# Editing a minibinder against a Lichenibacterium DUF5666 domain

The surface covered by the binder was a patch of strands and adjoining loops, where exposed aromatic and aliphatic side chains sat among charged ones. It belonged to a DUF5666 domain-containing protein from Lichenibacterium.

The target sequence: MSDTVTLSGTVADVFAHRFTLKGEGGTVLADLGPKGAERIRLAPGDVVTVTGDAKPSEIKVRTVLRAGETVEVPQGPKPHGKPHGRPGDRSEAA

The starting binder, 84 residues long: SSEEERPLSEREERELRRLLNRIKILIREGDFDEEEAREFAAYLRRMLRKYGPRMSPSLRRKFIEVLREVRRALRRIEAKKAAQ

This is the structural model for those sequences.
């Protein structure tokens, strides 16, 4: 279970689909993924608010808000944790 | 070369060390692609050139170490592509 976080700050450096965000709590590394980077092109100096999943070394971004524009990062299929054959509704067997 | 008289602040040094540690984790786990590796290398070279004289010696050595690691990773990617 990963923690969802929301952080605001200024983009400092961009590394393809990753970037650093300088905020009150310091500088964090964030990952848009290749698909996210195609949807929004961040540049140093951009003021943004990101929401995503906190990992030990970075944030996996789910949304970016910049200048009133909210962009959602497409979520890929979960590669680990399911074989085919399970229903999408995991309520009950009966 | 010009001398930058002011060393980096303690906060600036700490933030750079944290970023370098995060890059090292990505390299160790193989969790990055060729384009990112090129951008990491370009960033590390630019920071050494721009801020190297203001870095503590230990931070400068760490930048050089991580840059070498990123370049090694790039060579592995390039060698793999050449073998296809």
């Amino acid at each position: 279970m990963s923690d969802t976080v929301t952080l605001s700050g200024t983009v400092a450096d961009v590394f393809a689909h990753r970037f650093t965000l300088k905020g009150e709590g310091g500088t964090v590394l964030a990952d848009l993924g290749p698909k996210g980077a195609e949807r929004i092109r961040l540049a140093p100096g951009d003021v943004v608010t990101v929401t995503g999943d906190a990992k030990p070394s970075e944030i996996k971004v789910r949304t970016v808000l910049r200048a009133g524009e909210t962009v959602e990062v497409p979520q890929g299929p979960k590669p680990h944790g399911k074989p085919h054959g399970r229903p999408g509704d995991r309520s009950e067997a009966a | 070369s010009s001398e930058e008289e002011r060393p980096l602040s303690e906060r600036e040094e700490r933030e750079l060390r944290r970023l370098l540690n995060r890059i090292k984790i990505l390299i160790r786990e193989g969790d990055f692609d060729e384009e990112e590796a090129r951008e990491f290398a370009a960033y590390l070279r630019r920071m050494l050139r721009k801020y190297g004289p203001r870095m503590s010696p230990s931070l400068r050595r760490k930048f050089i170490e991580v840059l070498r690691e990123v370049r090694r990773a790039l060579r592995r990617i390039e060698a793999k592509k050449a073998a296809q």

All structures and effects on binding described here came from computer prediction, not from measurements at the bench.

The binder's first helix lay along target T20, T27, L29 and S57, its second helix covered target D13, F15, A16 and H17, and the loop between them met target R18 and K60. Each candidate was compared with the parent, meaning the best design up to that point.

## E15->D

We began in the first helix, where binder E15 hydrogen-bonded to target T27. Shortening it to aspartate gave a poorer predicted binder. D15 only grazed target G26 and T27, probably lacking the reach for that bond, and some more distant contacts with target A16, H17 and R18 also disappeared.

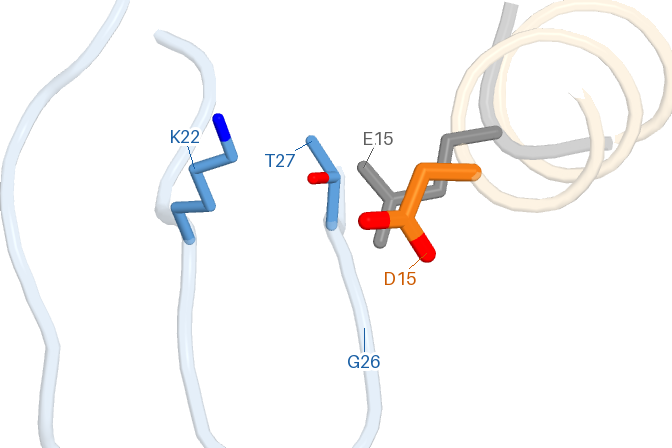
E15->D near target K22, G26 and T27, with the old side chain gray, the new one orange and target residues blue. Only one of the repeated predictions is pictured each time, with dashes for its possible hydrogen bonds; only those that persist from model to model count as bonds in the text.

## E36->R/F40->W

In the second helix, binder E36 hydrogen-bonded to target H17 and formed a salt bridge with target R18, while binder F40 rested against target F15. This pair of edits was computed to be strongly unfavorable. The binder could no longer be placed reliably. A positive charge facing target R18, or extra bulk at either position, could have been responsible.

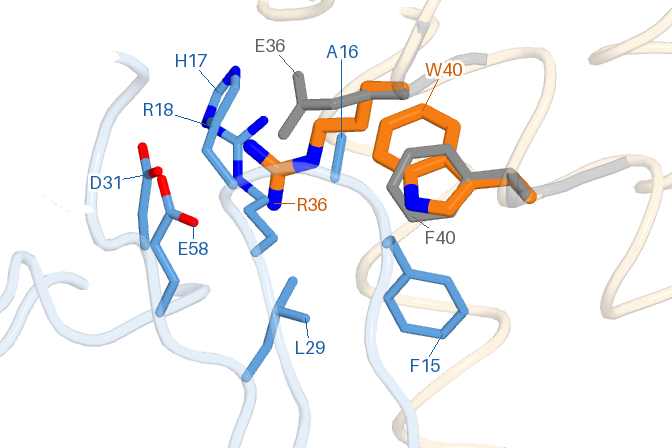
E36->R/F40->W laid onto the parent's pose, near target F15, H17, R18 and D31.

## E39->K/F40->Y

Binder E39 and F40 both leaned on the ring of target F15. Lysine and tyrosine in their places made a much poorer predicted binder. With no dependable pose to inspect, the effect of the reversed charge could not be separated from that of the added hydroxyl.

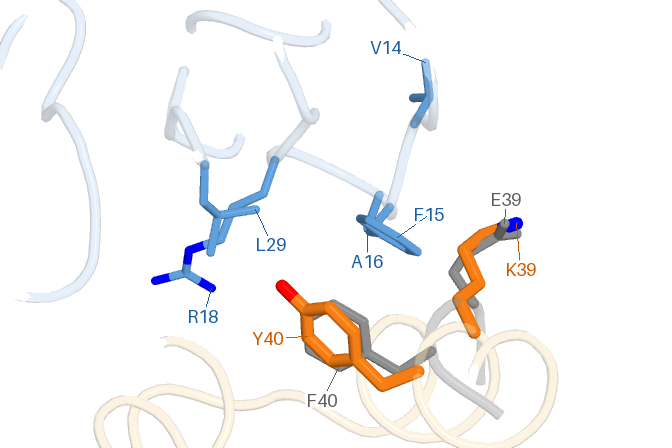
E39->K/F40->Y near target V14, F15, A16 and R18.

## D31->G/F32->L

In the loop, binder D31 formed salt bridges with target R18 and K60, and its backbone hydrogen-bonded to that arginine. Binder F32 only brushed the same arginine. The change was computed to be highly unfavorable. G31 kept the backbone bond and L32 remained marginal, but the salt bridges were gone. Their loss, or a floppier glycine loop, offered a plausible explanation.

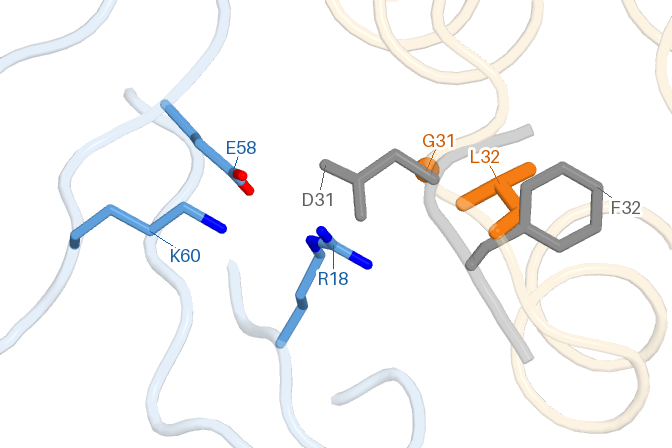
D31->G/F32->L beside target R18, E58 and K60.

## R22->N

Binder R22, in the first helix, lay against target L29 and S57 and hydrogen-bonded to the serine's backbone. Asparagine here produced a better predicted binder, which became the parent. N22 gave up target L29 but kept its hold on target S57. A short, neutral amide may have supplied the same bond with less flexibility to surrender.

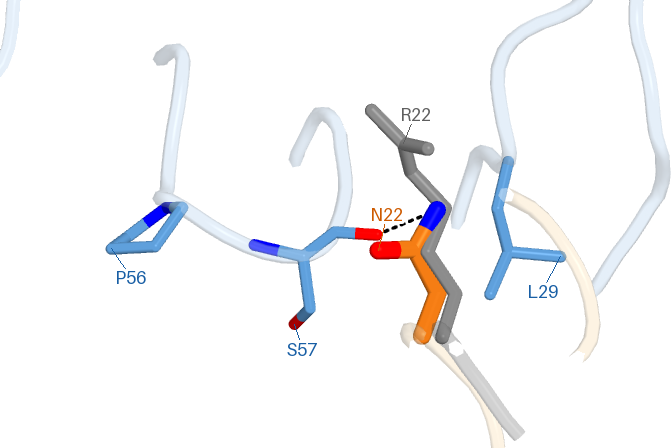
R22->N beside target L29, P56 and S57.

## N22->S/L26->Y

Binder N22 held the backbone of target S57, and binder L26, a turn along the helix, nestled against target R18. Together the edits were computed to be very unfavorable. S22 lost the hydrogen bond, and although Y26 made one to target R18, the binder shifted and its D31 let go of that arginine. Either the short serine or the large ring could have upset the fit.

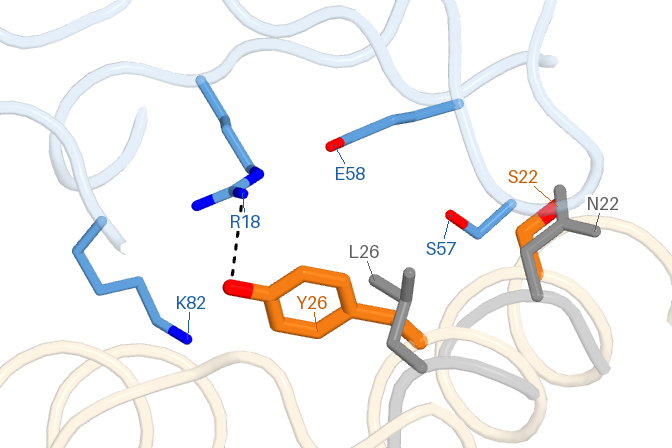
N22->S/L26->Y near target R18, S57 and E58, with the old binder laid onto the new pose.

## L26->M/E39->R

These edits replaced binder L26, against target R18, and binder E39, against target F15. The candidate was a far poorer predicted binder. Both contacts survived, and M26 also reached target L29, while binder D33 lost its hydrogen bond to target H17. Such modest differences did not explain the size of the drop.

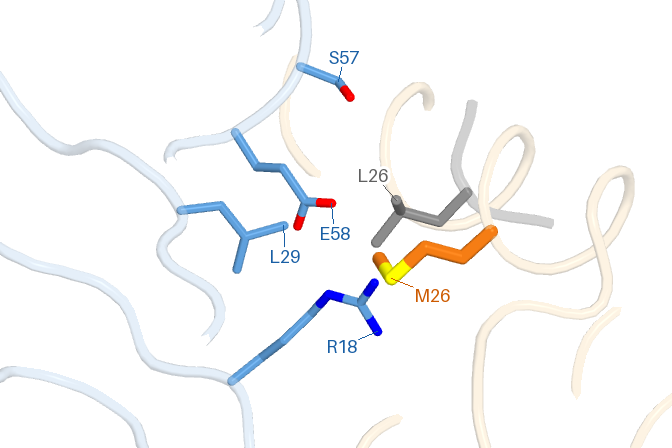
L26->M near target R18, L29, S57 and E58.

## E36->F/F40->P

Here binder E36, the partner of target H17 and R18, became aromatic, and binder F40, against target F15, became proline. The combination was computed to be severely unfavorable. No convincing complex emerged. Proline may have disrupted the second helix, and phenylalanine could not replace the glutamate's polar interactions.

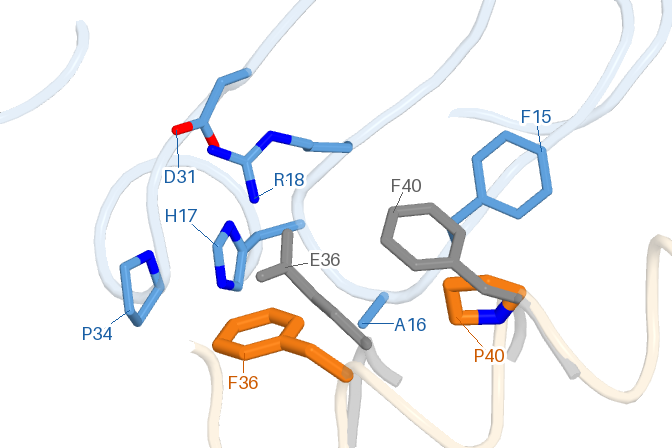
E36->F/F40->P laid onto the parent's pose, near target F15, A16, H17 and R18.

## E15->N/E36->Y

This candidate exchanged the binder glutamates that hydrogen-bonded to target T27 and H17, respectively. A much poorer predicted binder resulted, with its placement uncertain. Asparagine may have fallen short as aspartate had, and tyrosine may have crowded target H17 and R18.

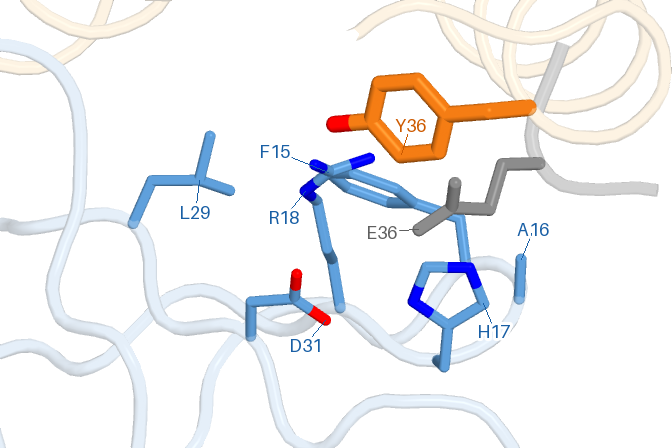
E36->Y near target F15, H17, R18 and D31.

## L26->I

Binder L26, resting on target R18, was swapped for its isomer. The edit was computed to be essentially neutral, so the parent stayed. I26 kept that contact and added target E58, suggesting that the site accepted either branching pattern at this size.

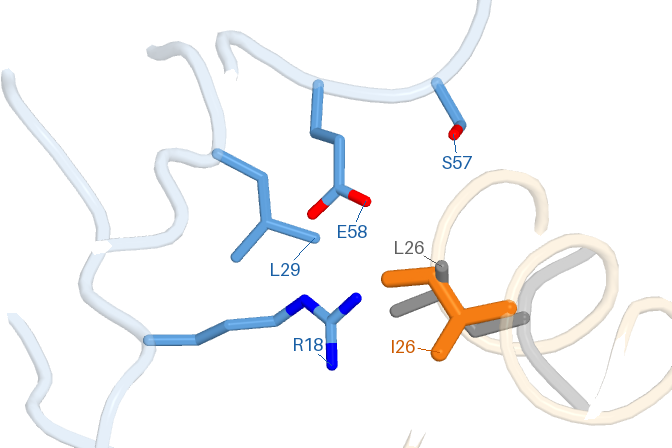
L26->I beside target R18, L29, S57 and E58.

## L26->K/F32->Y

Binder L26 lay against target R18, which binder F32 scarcely reached. Changing them to lysine and tyrosine was computed to be strongly unfavorable. K26 formed a salt bridge with target E58 but sat near the positive target R18 and K60, while Y32 found no lasting partner. The pose moved, parting binder D31 from target R18 and binder E15 from target T27. Repulsion may have outweighed the new ion pair.

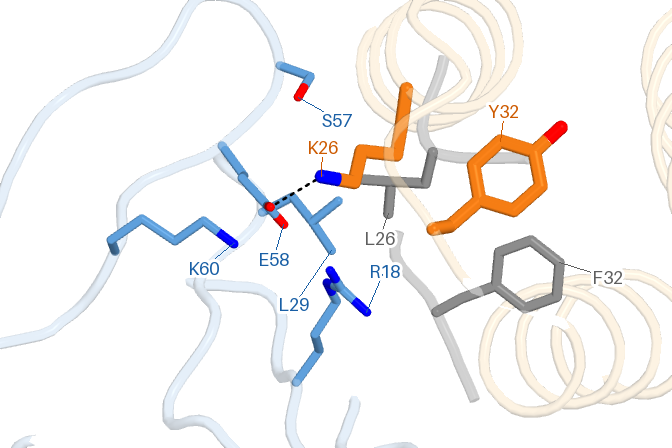
L26->K/F32->Y near target R18, S57, E58 and K60.

## L26->W

Next, tryptophan alone replaced binder L26 against target R18. This made a far poorer predicted binder. W26 touched target R18, L29 and E58 and hydrogen-bonded to target S57 and E58, yet binder E15 lost its bond to target T27. The large ring probably disturbed the seating of the first helix, so more local contact did not mean a better design.

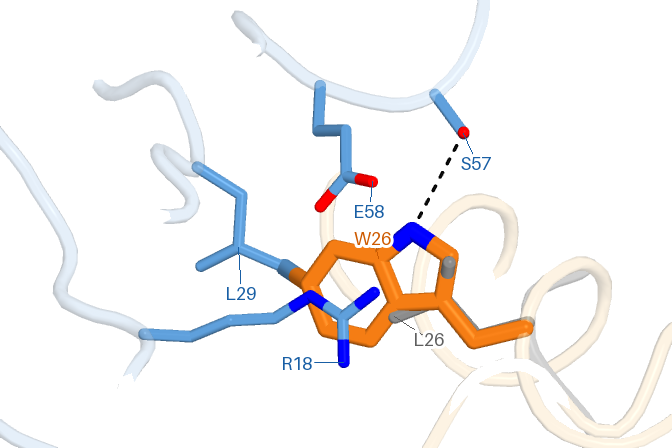
L26->W beside target R18, L29, S57 and E58.

## E36->T/E39->D

Binder E36 engaged target H17 and R18 but also lay near the like-charged target D31, while binder E39 leaned on target F15. Shortening both was computed to be favorable, and this candidate became the parent. T36 hydrogen-bonded to target R18, and D39 stayed against target F15 while bonding to the backbone of target A16. Binder D33 gained a salt bridge to target R18, although contact with target T20 was lost. Less repulsion and a closer fit may both have helped, but neither edit was tested alone.

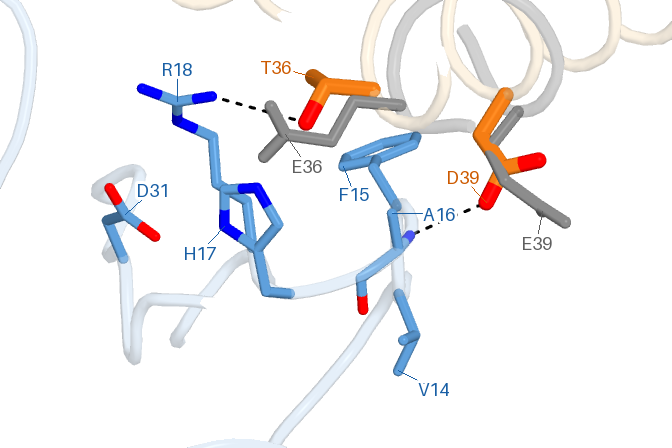
E36->T/E39->D near target F15, A16, H17, R18 and D31.

## R18->Q/L26->E

The binder's own R18 skimmed target residues G25 to V28, and binder L26 now touched target R18 and S57. Their replacement yielded a much poorer predicted binder. Q18 made no stable contact. E26 formed a salt bridge with target R18 and a hydrogen bond with target S57, but approached the negative target E58. Like lysine, it may have suffered from having both charges nearby, though the glutamine could also have contributed.

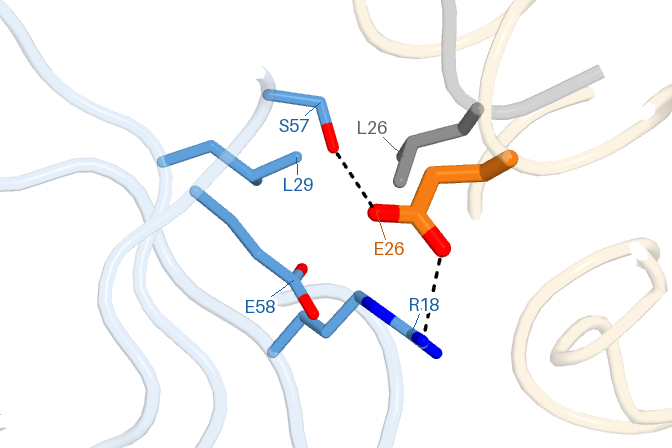
L26->E beside target R18, L29, S57 and E58.

## L26->I/F32->L

Binder L26 sat against target R18 and S57, while binder F32 had no consistent target contact. The paired edit gave a better predicted binder and was carried forward. I26 added target E58, L32 brushed target R18, and binder L19 met target L29, while binder T36 lost its bond to target R18. Since isoleucine alone had been neutral in an earlier parent, the smaller loop residue may have mattered, but its effect was not isolated.

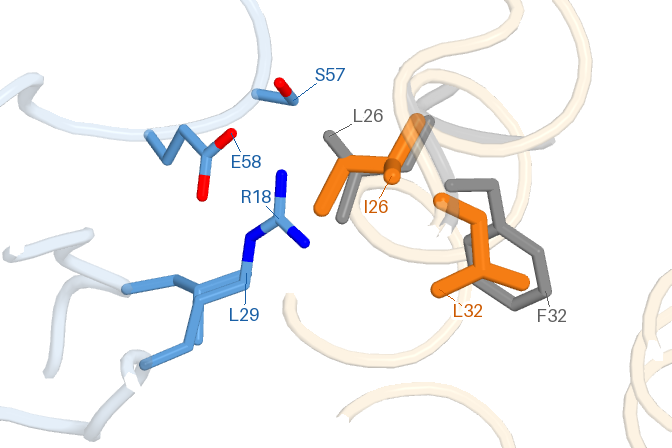
L26->I/F32->L near target R18, L29, S57 and E58.

## I26->L/E35->D

Binder I26 contacted target R18, S57 and E58, and binder E35 lay at the fringe of target A16. These edits were computed to make little difference, and the parent was retained. L26 had the same partners and D35 stayed peripheral. Binder T36 regained its bond to target R18, while binder D31 lost its salt bridge there and binder L19 left target L29. Leucine and isoleucine again appeared interchangeable.

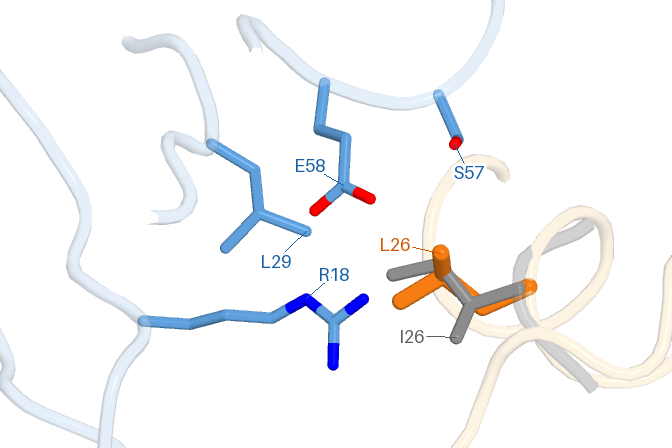
I26->L beside target R18, L29, S57 and E58.

## The resulting design

The best design carried R22->N/L26->I/F32->L/E36->T/E39->D. It was a far better predicted binder than the start, with a confidently modelled interface.

Its sequence: SSEEERPLSEREERELRRLLNNIKIIIREGDLDEETARDFAAYLRRMLRKYGPRMSPSLRRKFIEVLREVRRALRRIEAKKAAQ

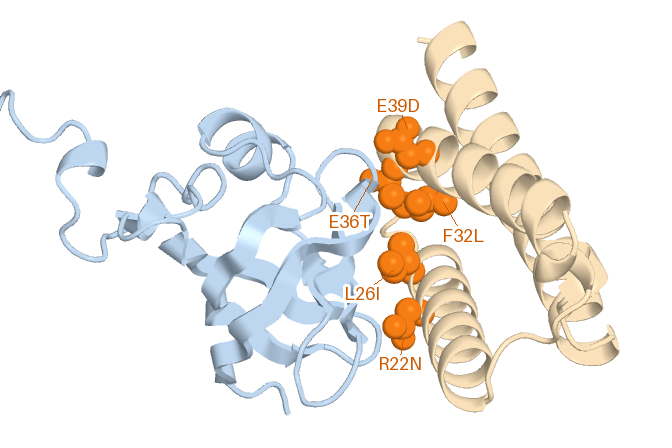
The final complex, with the target pale blue, the binder pale orange and side chains that differ from the start as orange spheres.

## What the target wanted

The predictions favored a binder built around target R18, with acidic binder D31 and D33 pairing with it and binder D31 also reaching target K60. Beside them, binder position 26 suited leucine or isoleucine. Candidates with aromatic, charged or methionine side chains there did badly, although only tryptophan was tested alone. The best design also had leucine at binder position 32.

Along the binder's first helix, the predictions favored a glutamate at 15, long enough to reach target T27, and an asparagine at 22 for the backbone of target S57. On its second helix, they favored small, polar T36 and D39 by target H17 and A16, with binder F40 and Y43 left covering target F15.

Judging from paired edits, the changes to avoid in the binder were bulk at 36, positive charge at 36 or 39, replacement of F40 and loss of D31. Compact side chains that preserved the polar network were predicted to serve better than large ones that added contacts.